User: The target is a YCII-related domain-containing protein from Aliidongia.

Target sequence: MFAVILSYVRPLEEVDQALAAHRAFLADFYAAGFGIASGRQVGRTGGVIIATAPSRAALEAELEKDPFKVKGLAQYDIYEFTPTMTHPALKGVVN

Starting antibody Fv, numbered sequentially along each chain: VH: QVQLVQSGSELKKPGASVKVSCKASEYNIYSSVHNWVKQAPGQGFEWMGWILLEFDKTTYAQGFTGRFVFSLDTSVSTAYLQISSLKAEDTATYYCANQVVPFLRYWGQGTTVTVSS VL: DVVMTQTPPSLPVNPGEPASISCRSSQSYSEDMSRWRSHWYLQKPGQSPQLLIYKLSNRASGVPDRFSGSGSGTDFTLKISWVEAEDVGVYFCSQLYGTPFTFGGGTKLEIK

Advisor: All structures and effects of sequence changes here are computed predictions, not measurements.

User: What do heavy F55Y, K57M and P102T do as a first step?

Advisor: Heavy Phe55 rests against target Arg23, Leu26, Ala27 and Tyr30, heavy Lys57 forms a salt bridge with target Asp28, and heavy Pro102 grazes target Ala32 and Gly33. Predicted affinity is far lower. No reliable pose emerges; the added hydroxyl or lost charge may contribute.

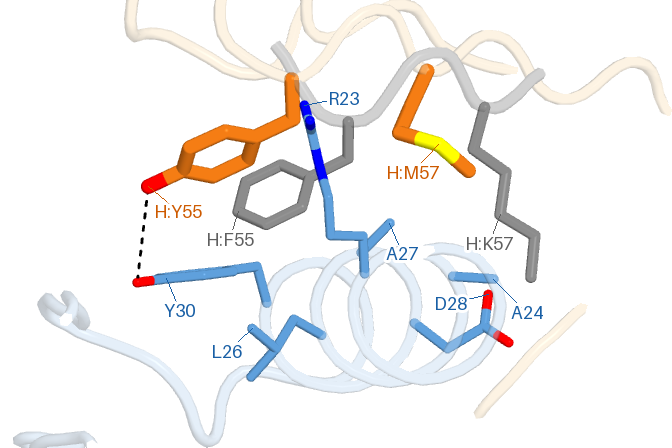
Heavy F55Y and K57M (old side chains gray, new orange) beside target Arg23, Ala27, Asp28 and Tyr30 (blue). Dashes in these pictures mark polar contacts in a single prediction; a bond that most other predictions lack is treated as absent in the text.

User: What about heavy L52P with light W36Y?

Advisor: Heavy Leu52 touches target Ala27, while light Trp36 covers target Ala32, Gly33, Phe34, Ala53 and Pro54. The pair is predicted to be strongly deleterious. The antibody's placement becomes uncertain, perhaps because proline distorts CDR-H2.

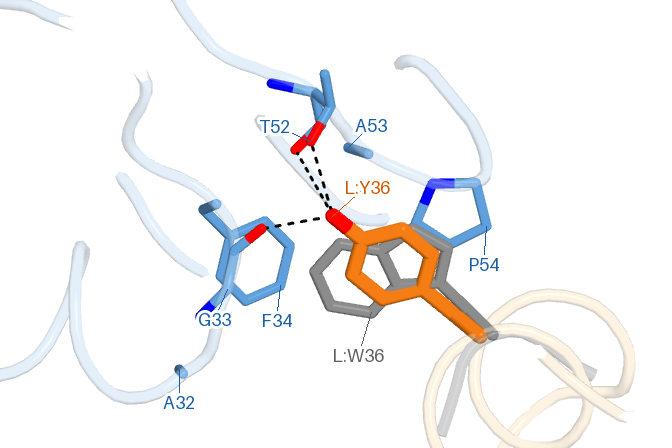
Light W36Y near target Gly33, Phe34 and Pro54.

User: And light W36F, R37G and Y97S?

Advisor: Light Trp36 covers that same patch, light Arg37 has no stable contact, and light Tyr97 touches target Phe34 and hydrogen-bonds to target Glu62. Computed binding goes down. Light Phe36 reaches target Thr52 but loses Ala32 and Phe34, and light Ser97 makes no lasting contact. Reduced packing or a looser CDR-L1 could be responsible.

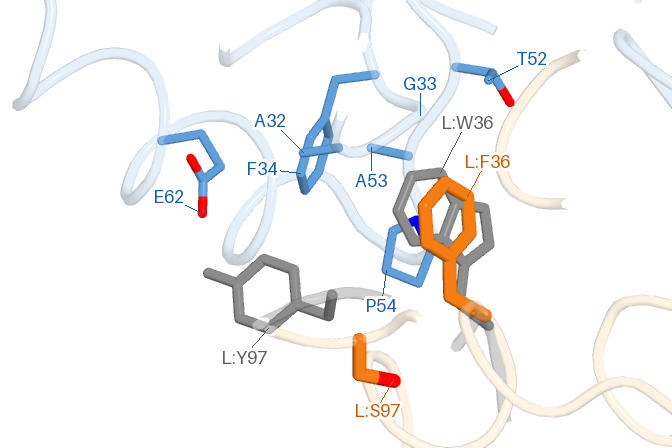
Light W36F and Y97S with target Phe34, Pro54 and Glu62.

User: How do heavy S32A and light Y97F and F101W fare?

Advisor: Heavy Ser32 has no steady contact, light Tyr97 bonds to target Glu62, and light Phe101 brushes target Ala31. The step is predicted to be neutral, so the starting design stays. None of the new residues consistently touches the target, suggesting the hydrogen bond is dispensable.

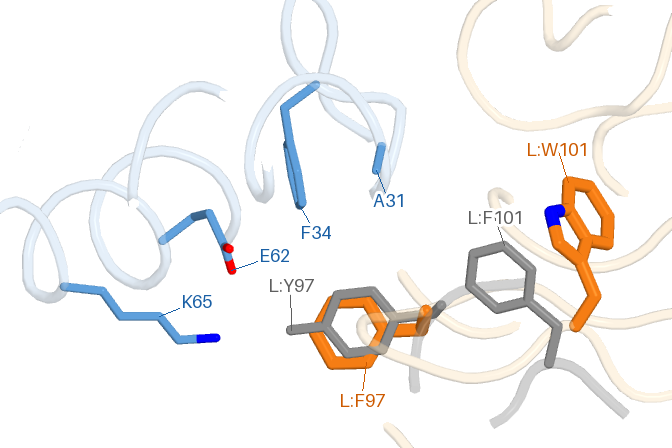
Light Y97F and F101W with target Ala31, Phe34 and Glu62.

User: What happens with heavy F55Q and light D32T?

Advisor: Heavy Phe55 lies along the target helix from Arg23 to Tyr30, and light Asp32 meets target Pro54. The predicted effect is strongly negative. There is no dependable pose; polar glutamine plausibly suits this largely nonpolar patch poorly.

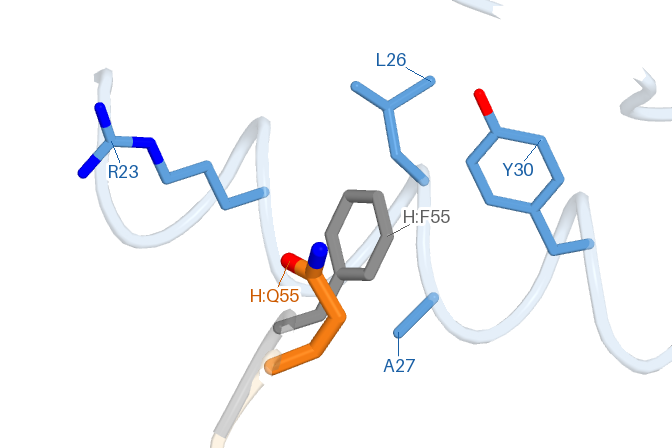
Heavy F55Q beside target Arg23, Leu26, Ala27 and Tyr30.

User: And heavy K57L and F103N with light D32W?

Advisor: Heavy Lys57 pairs with target Asp28, heavy Phe103 skims target Gly92, and light Asp32 touches target Pro54. These changes are predicted to impair binding severely. Leucine cannot form the salt bridge, but without a trustworthy pose the cause remains open.

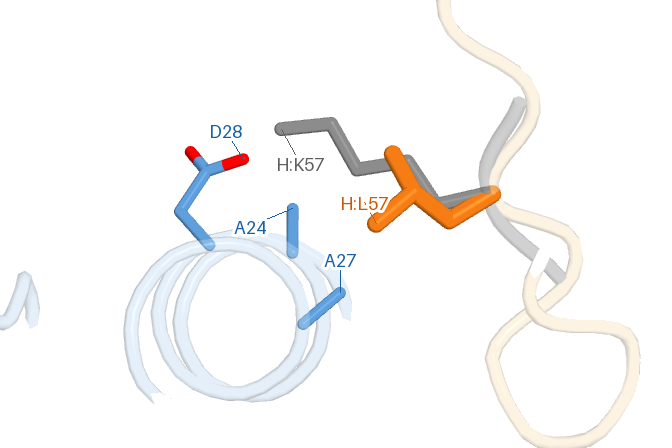
Heavy K57L, laid onto the earlier design's pose, near target Ala24, Ala27 and Asp28.

User: What about heavy L52M and K57R?

Advisor: Both original residues touch target Ala27, and the lysine pairs with target Asp28. Predicted affinity is lower. The replacements keep those contacts, but heavy Trp50 loses target Ala27 and light Tyr97 loses packing against target Glu62. The longer side chains may nudge the interface out of place.

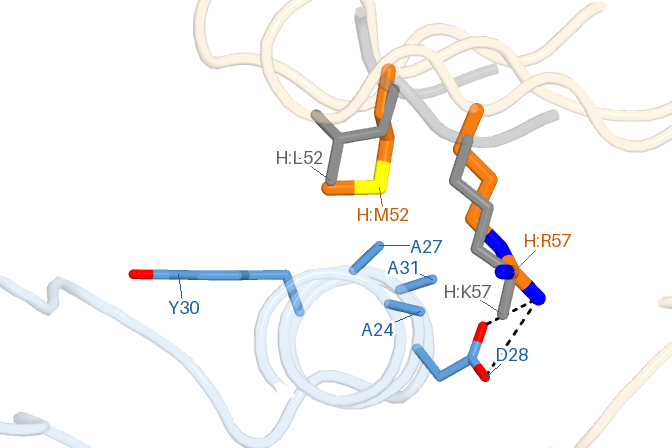
Heavy L52M and K57R around target Ala27 and Asp28.

User: What do heavy F55L and V101L do?

Advisor: Heavy Phe55 sits on the target helix, and heavy Val101 touches target Gly33. Computed binding goes up, making this the best design so far. Heavy Leu55 keeps the same helix contacts, while heavy Leu101 now meets target Val93. That hydrophobic contact may help, though neither change is isolated.

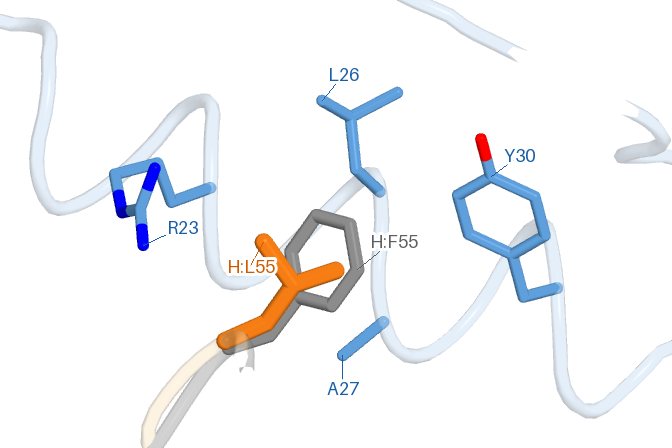
Heavy F55L against target Arg23, Leu26, Ala27 and Tyr30.

User: From there, what about heavy L55F and L101I with light Y97L?

Advisor: Heavy Leu55 contacts the helix, heavy Leu101 target Val93, and light Tyr97 target Phe34 and Glu62. The predicted effect is negative. Heavy Phe55 keeps the helix contacts, light Leu97 disengages, and heavy Ile101 shifts to target Gly33 and Ile36. Like valine, isoleucine branches near the backbone, which may keep it from target Val93.

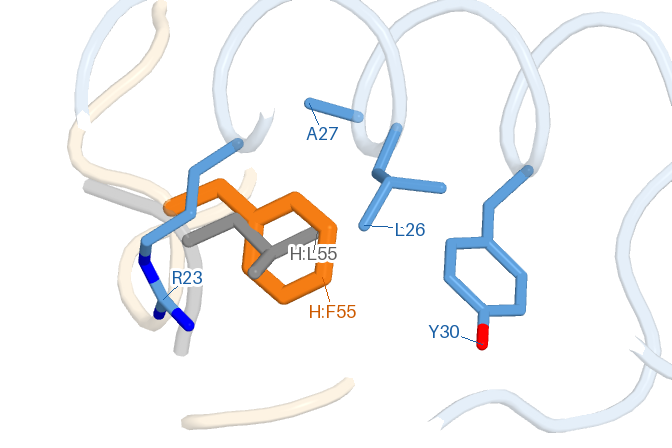
Heavy L55F beside target Arg23, Leu26, Ala27 and Tyr30.

User: And heavy Y30R with L53E?

Advisor: Neither original residue steadily touches the target. The pair is predicted to be beneficial and is carried forward. The new residues make no stable target contact either, but heavy Asp56 gains a salt bridge with target Arg23, suggesting an indirect effect on loop position.

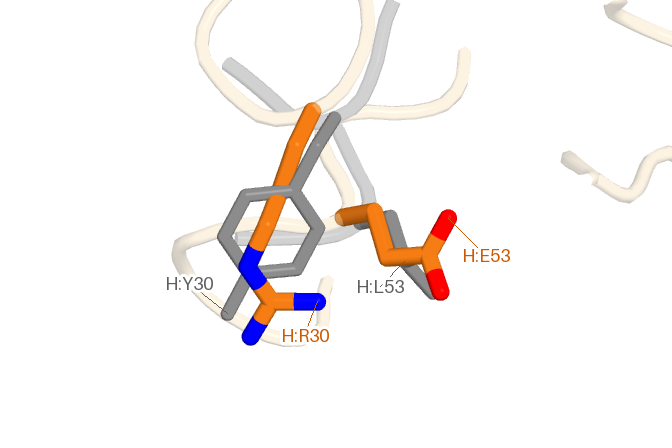
Heavy Y30R and L53E, with no target residue close enough to draw.

User: How do heavy L55F and light Y29L fare?

Advisor: Heavy Leu55 lies on the helix; light Tyr29 has no regular target partner. Computed binding goes down sharply. Heavy Phe55 retains the helix contacts and light Leu96 gains target Ala32, but the bridge to target Arg23 disappears, heavy Lys57 loses target Ala24, and light Asp32 loses target Pro54. Light Tyr29 may support CDR-L1's shape.

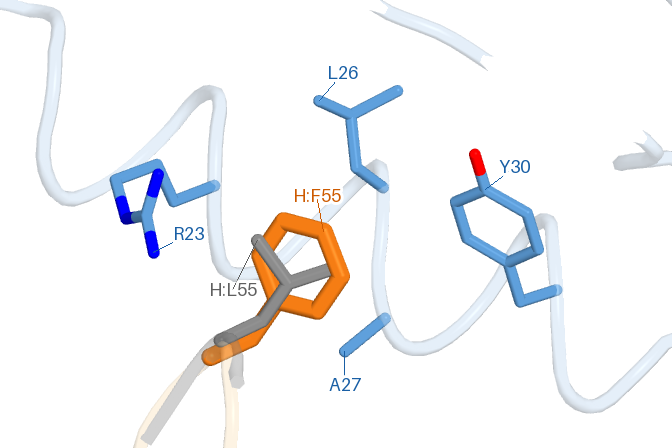
Heavy L55F with target Arg23, Leu26, Ala27 and Tyr30.

User: What about heavy H34N with L55F?

Advisor: Heavy His34 makes no persistent target contact, and heavy Leu55 occupies the helix patch. The step is predicted to impair binding. Heavy Phe55 covers the same residues, but the bridge to target Arg23 goes again and heavy Leu101 loses a contact with target Thr52, possibly through shifts in the loops.

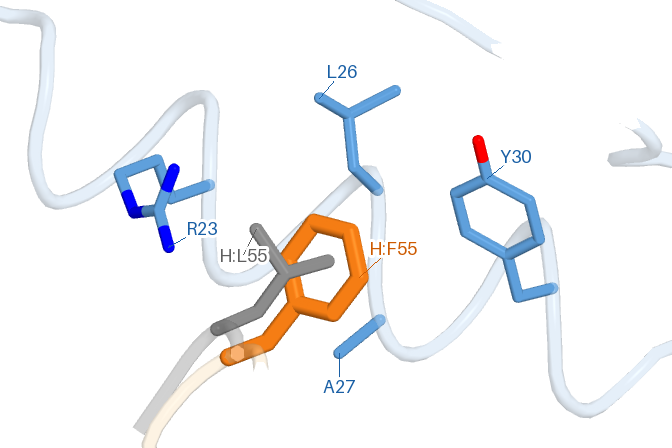
Heavy L55F near target Arg23, Leu26, Ala27 and Tyr30.

User: And light D32Y with F101K?

Advisor: Light Asp32 touches target Pro54, and light Phe101 grazes target Ala31. Predicted affinity is about the same, so neither change is kept. Light Tyr32 adds target Ser55 and light Lys101 hydrogen-bonds to the backbone of target Ala31, while heavy Pro102 loses target Gly33. Gains and losses may cancel.

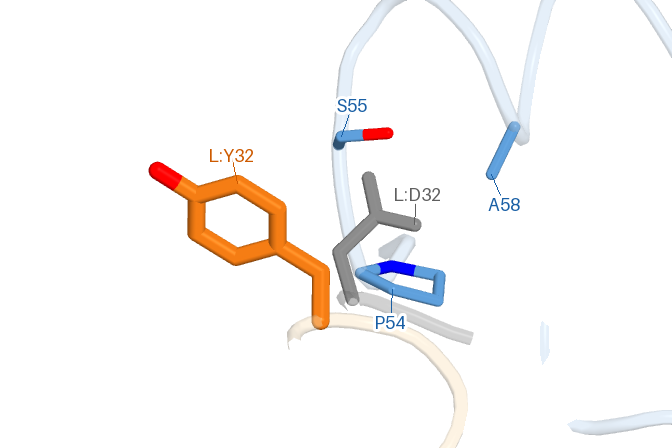
Light D32Y beside target Pro54, Ser55 and Ala58.

User: What do light W36F and Y97S do now?

Advisor: Light Trp36 spans the patch around target Phe34 and Pro54; light Tyr97 touches target Ala32, Phe34 and Glu62. The predicted effect is neutral, and the best design so far stands. Light Phe36 keeps most of the patch, while light Ser97 disengages. The earlier drop with these changes may therefore reflect light R37G or the different heavy chain.

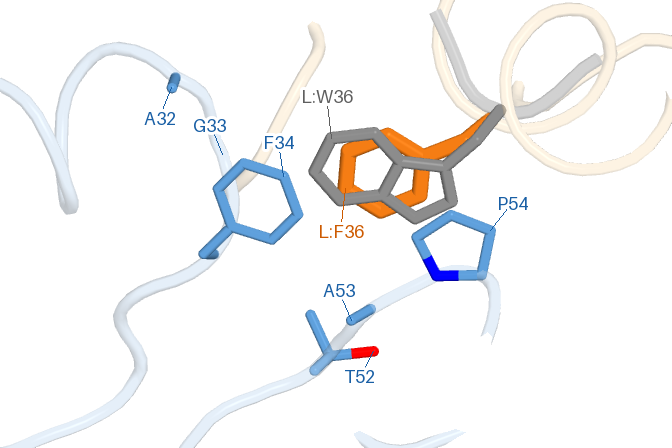
Light W36F against target Gly33, Phe34, Ala53 and Pro54.

User: What about heavy L52V and K57R?

Advisor: Heavy Leu52 touches target Ala27, and heavy Lys57 meets target Ala24, Ala27 and Asp28. The pair is predicted to be highly deleterious. No credible pose remains. Both designs with arginine here fare worse, but both also replace heavy Leu52, so either position could matter.

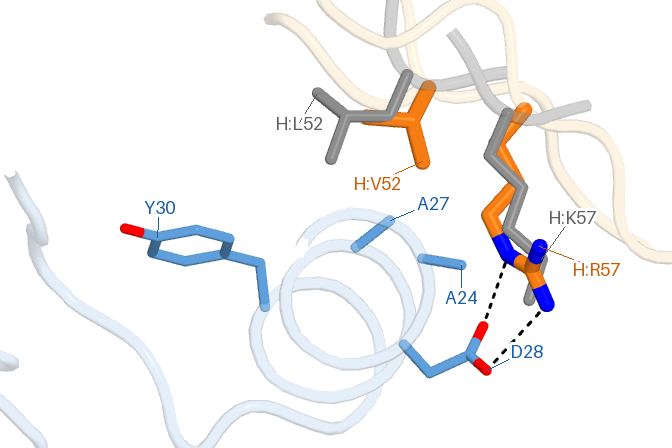
Heavy L52V and K57R near target Ala24, Ala27 and Asp28.

User: And heavy H34N and L55F with light P100R?

Advisor: Of the original residues, only heavy Leu55 steadily touches the target, on the helix. This step is predicted to improve binding and becomes the best design so far. Heavy Phe55 holds the helix, light Leu96 gains target Ala32, and light Thr99 gains target Asp28 and Ala31, although some contacts go, including the bridge to target Arg23. Since the heavy changes alone lower predicted affinity, light P100R makes the difference. The arginine has no stable target contact, so replacing proline may let CDR-L3 settle against the helix.

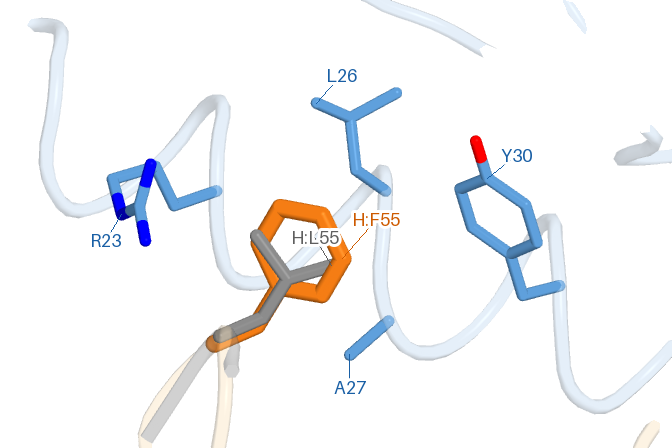
Heavy L55F alongside target Arg23, Leu26, Ala27 and Tyr30.

User: How do heavy Q99L and light W36F fare?

Advisor: Heavy Gln99 hydrogen-bonds to the backbone of target Ala31, and light Trp36 covers target Gly33, Phe34 and Thr52 to Pro54. Predicted affinity is lower. Heavy Leu99 still touches target Ala31 but cannot make that bond, and both light Phe36 and heavy Pro102 lose target Gly33. As light W36F is tolerated in one earlier combination, the missing bond is a plausible cause.

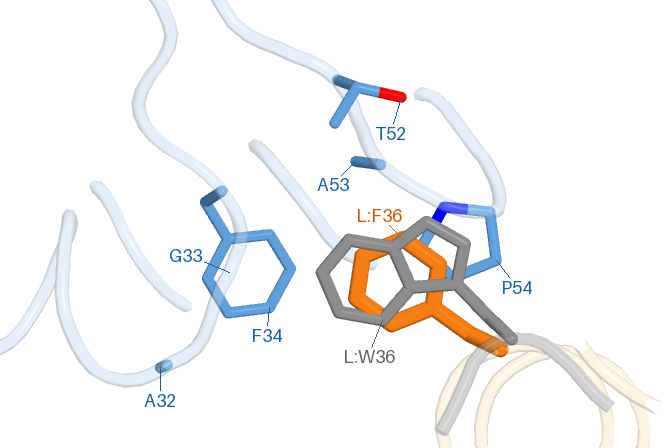
Light W36F near target Gly33, Phe34, Thr52 and Pro54.

User: Which design is best overall, and what does this target want?

Advisor: The best carries heavy Y30R, H34N, L53E and V101L plus light P100R, with a confidently modelled interface and far higher predicted affinity than the start.

Its sequence: VH: QVQLVQSGSELKKPGASVKVSCKASEYNIRSSVNNWVKQAPGQGFEWMGWILEEFDKTTYAQGFTGRFVFSLDTSVSTAYLQISSLKAEDTATYYCANQVLPFLRYWGQGTTVTVSS VL: DVVMTQTPPSLPVNPGEPASISCRSSQSYSEDMSRWRSHWYLQKPGQSPQLLIYKLSNRASGVPDRFSGSGSGTDFTLKISWVEAEDVGVYFCSQLYGTRFTFGGGTKLEIK

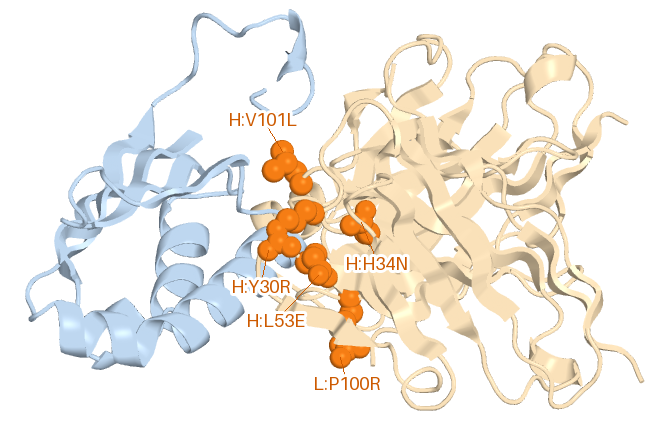
The final complex, with the target pale blue, the binder pale orange and side chains that differ from the start as orange spheres.

The predictions favor hydrophobic cover for the target helix around Ala27 and Ala31, supplied by heavy Val33, Trp50, Leu52 and, depending on the surrounding sequence, phenylalanine or leucine at heavy 55. Polar anchors accompany it: heavy Lys57 pairs with target Asp28, and heavy Gln99 bonds to the backbone of target Ala31.

Beside the helix, they favor an aromatic at light 36, most safely tryptophan, over target Phe34 and Pro54, and leucine at heavy 101 reaching target Val93. Heavy Arg30 with Glu53, and light Arg100, appear to help indirectly, while light 97 and 101 tolerate varied side chains.

They disfavor polar groups at heavy 55 and replacing heavy Leu52, Lys57 or Gln99, although each of these warnings rests on changes made in combination.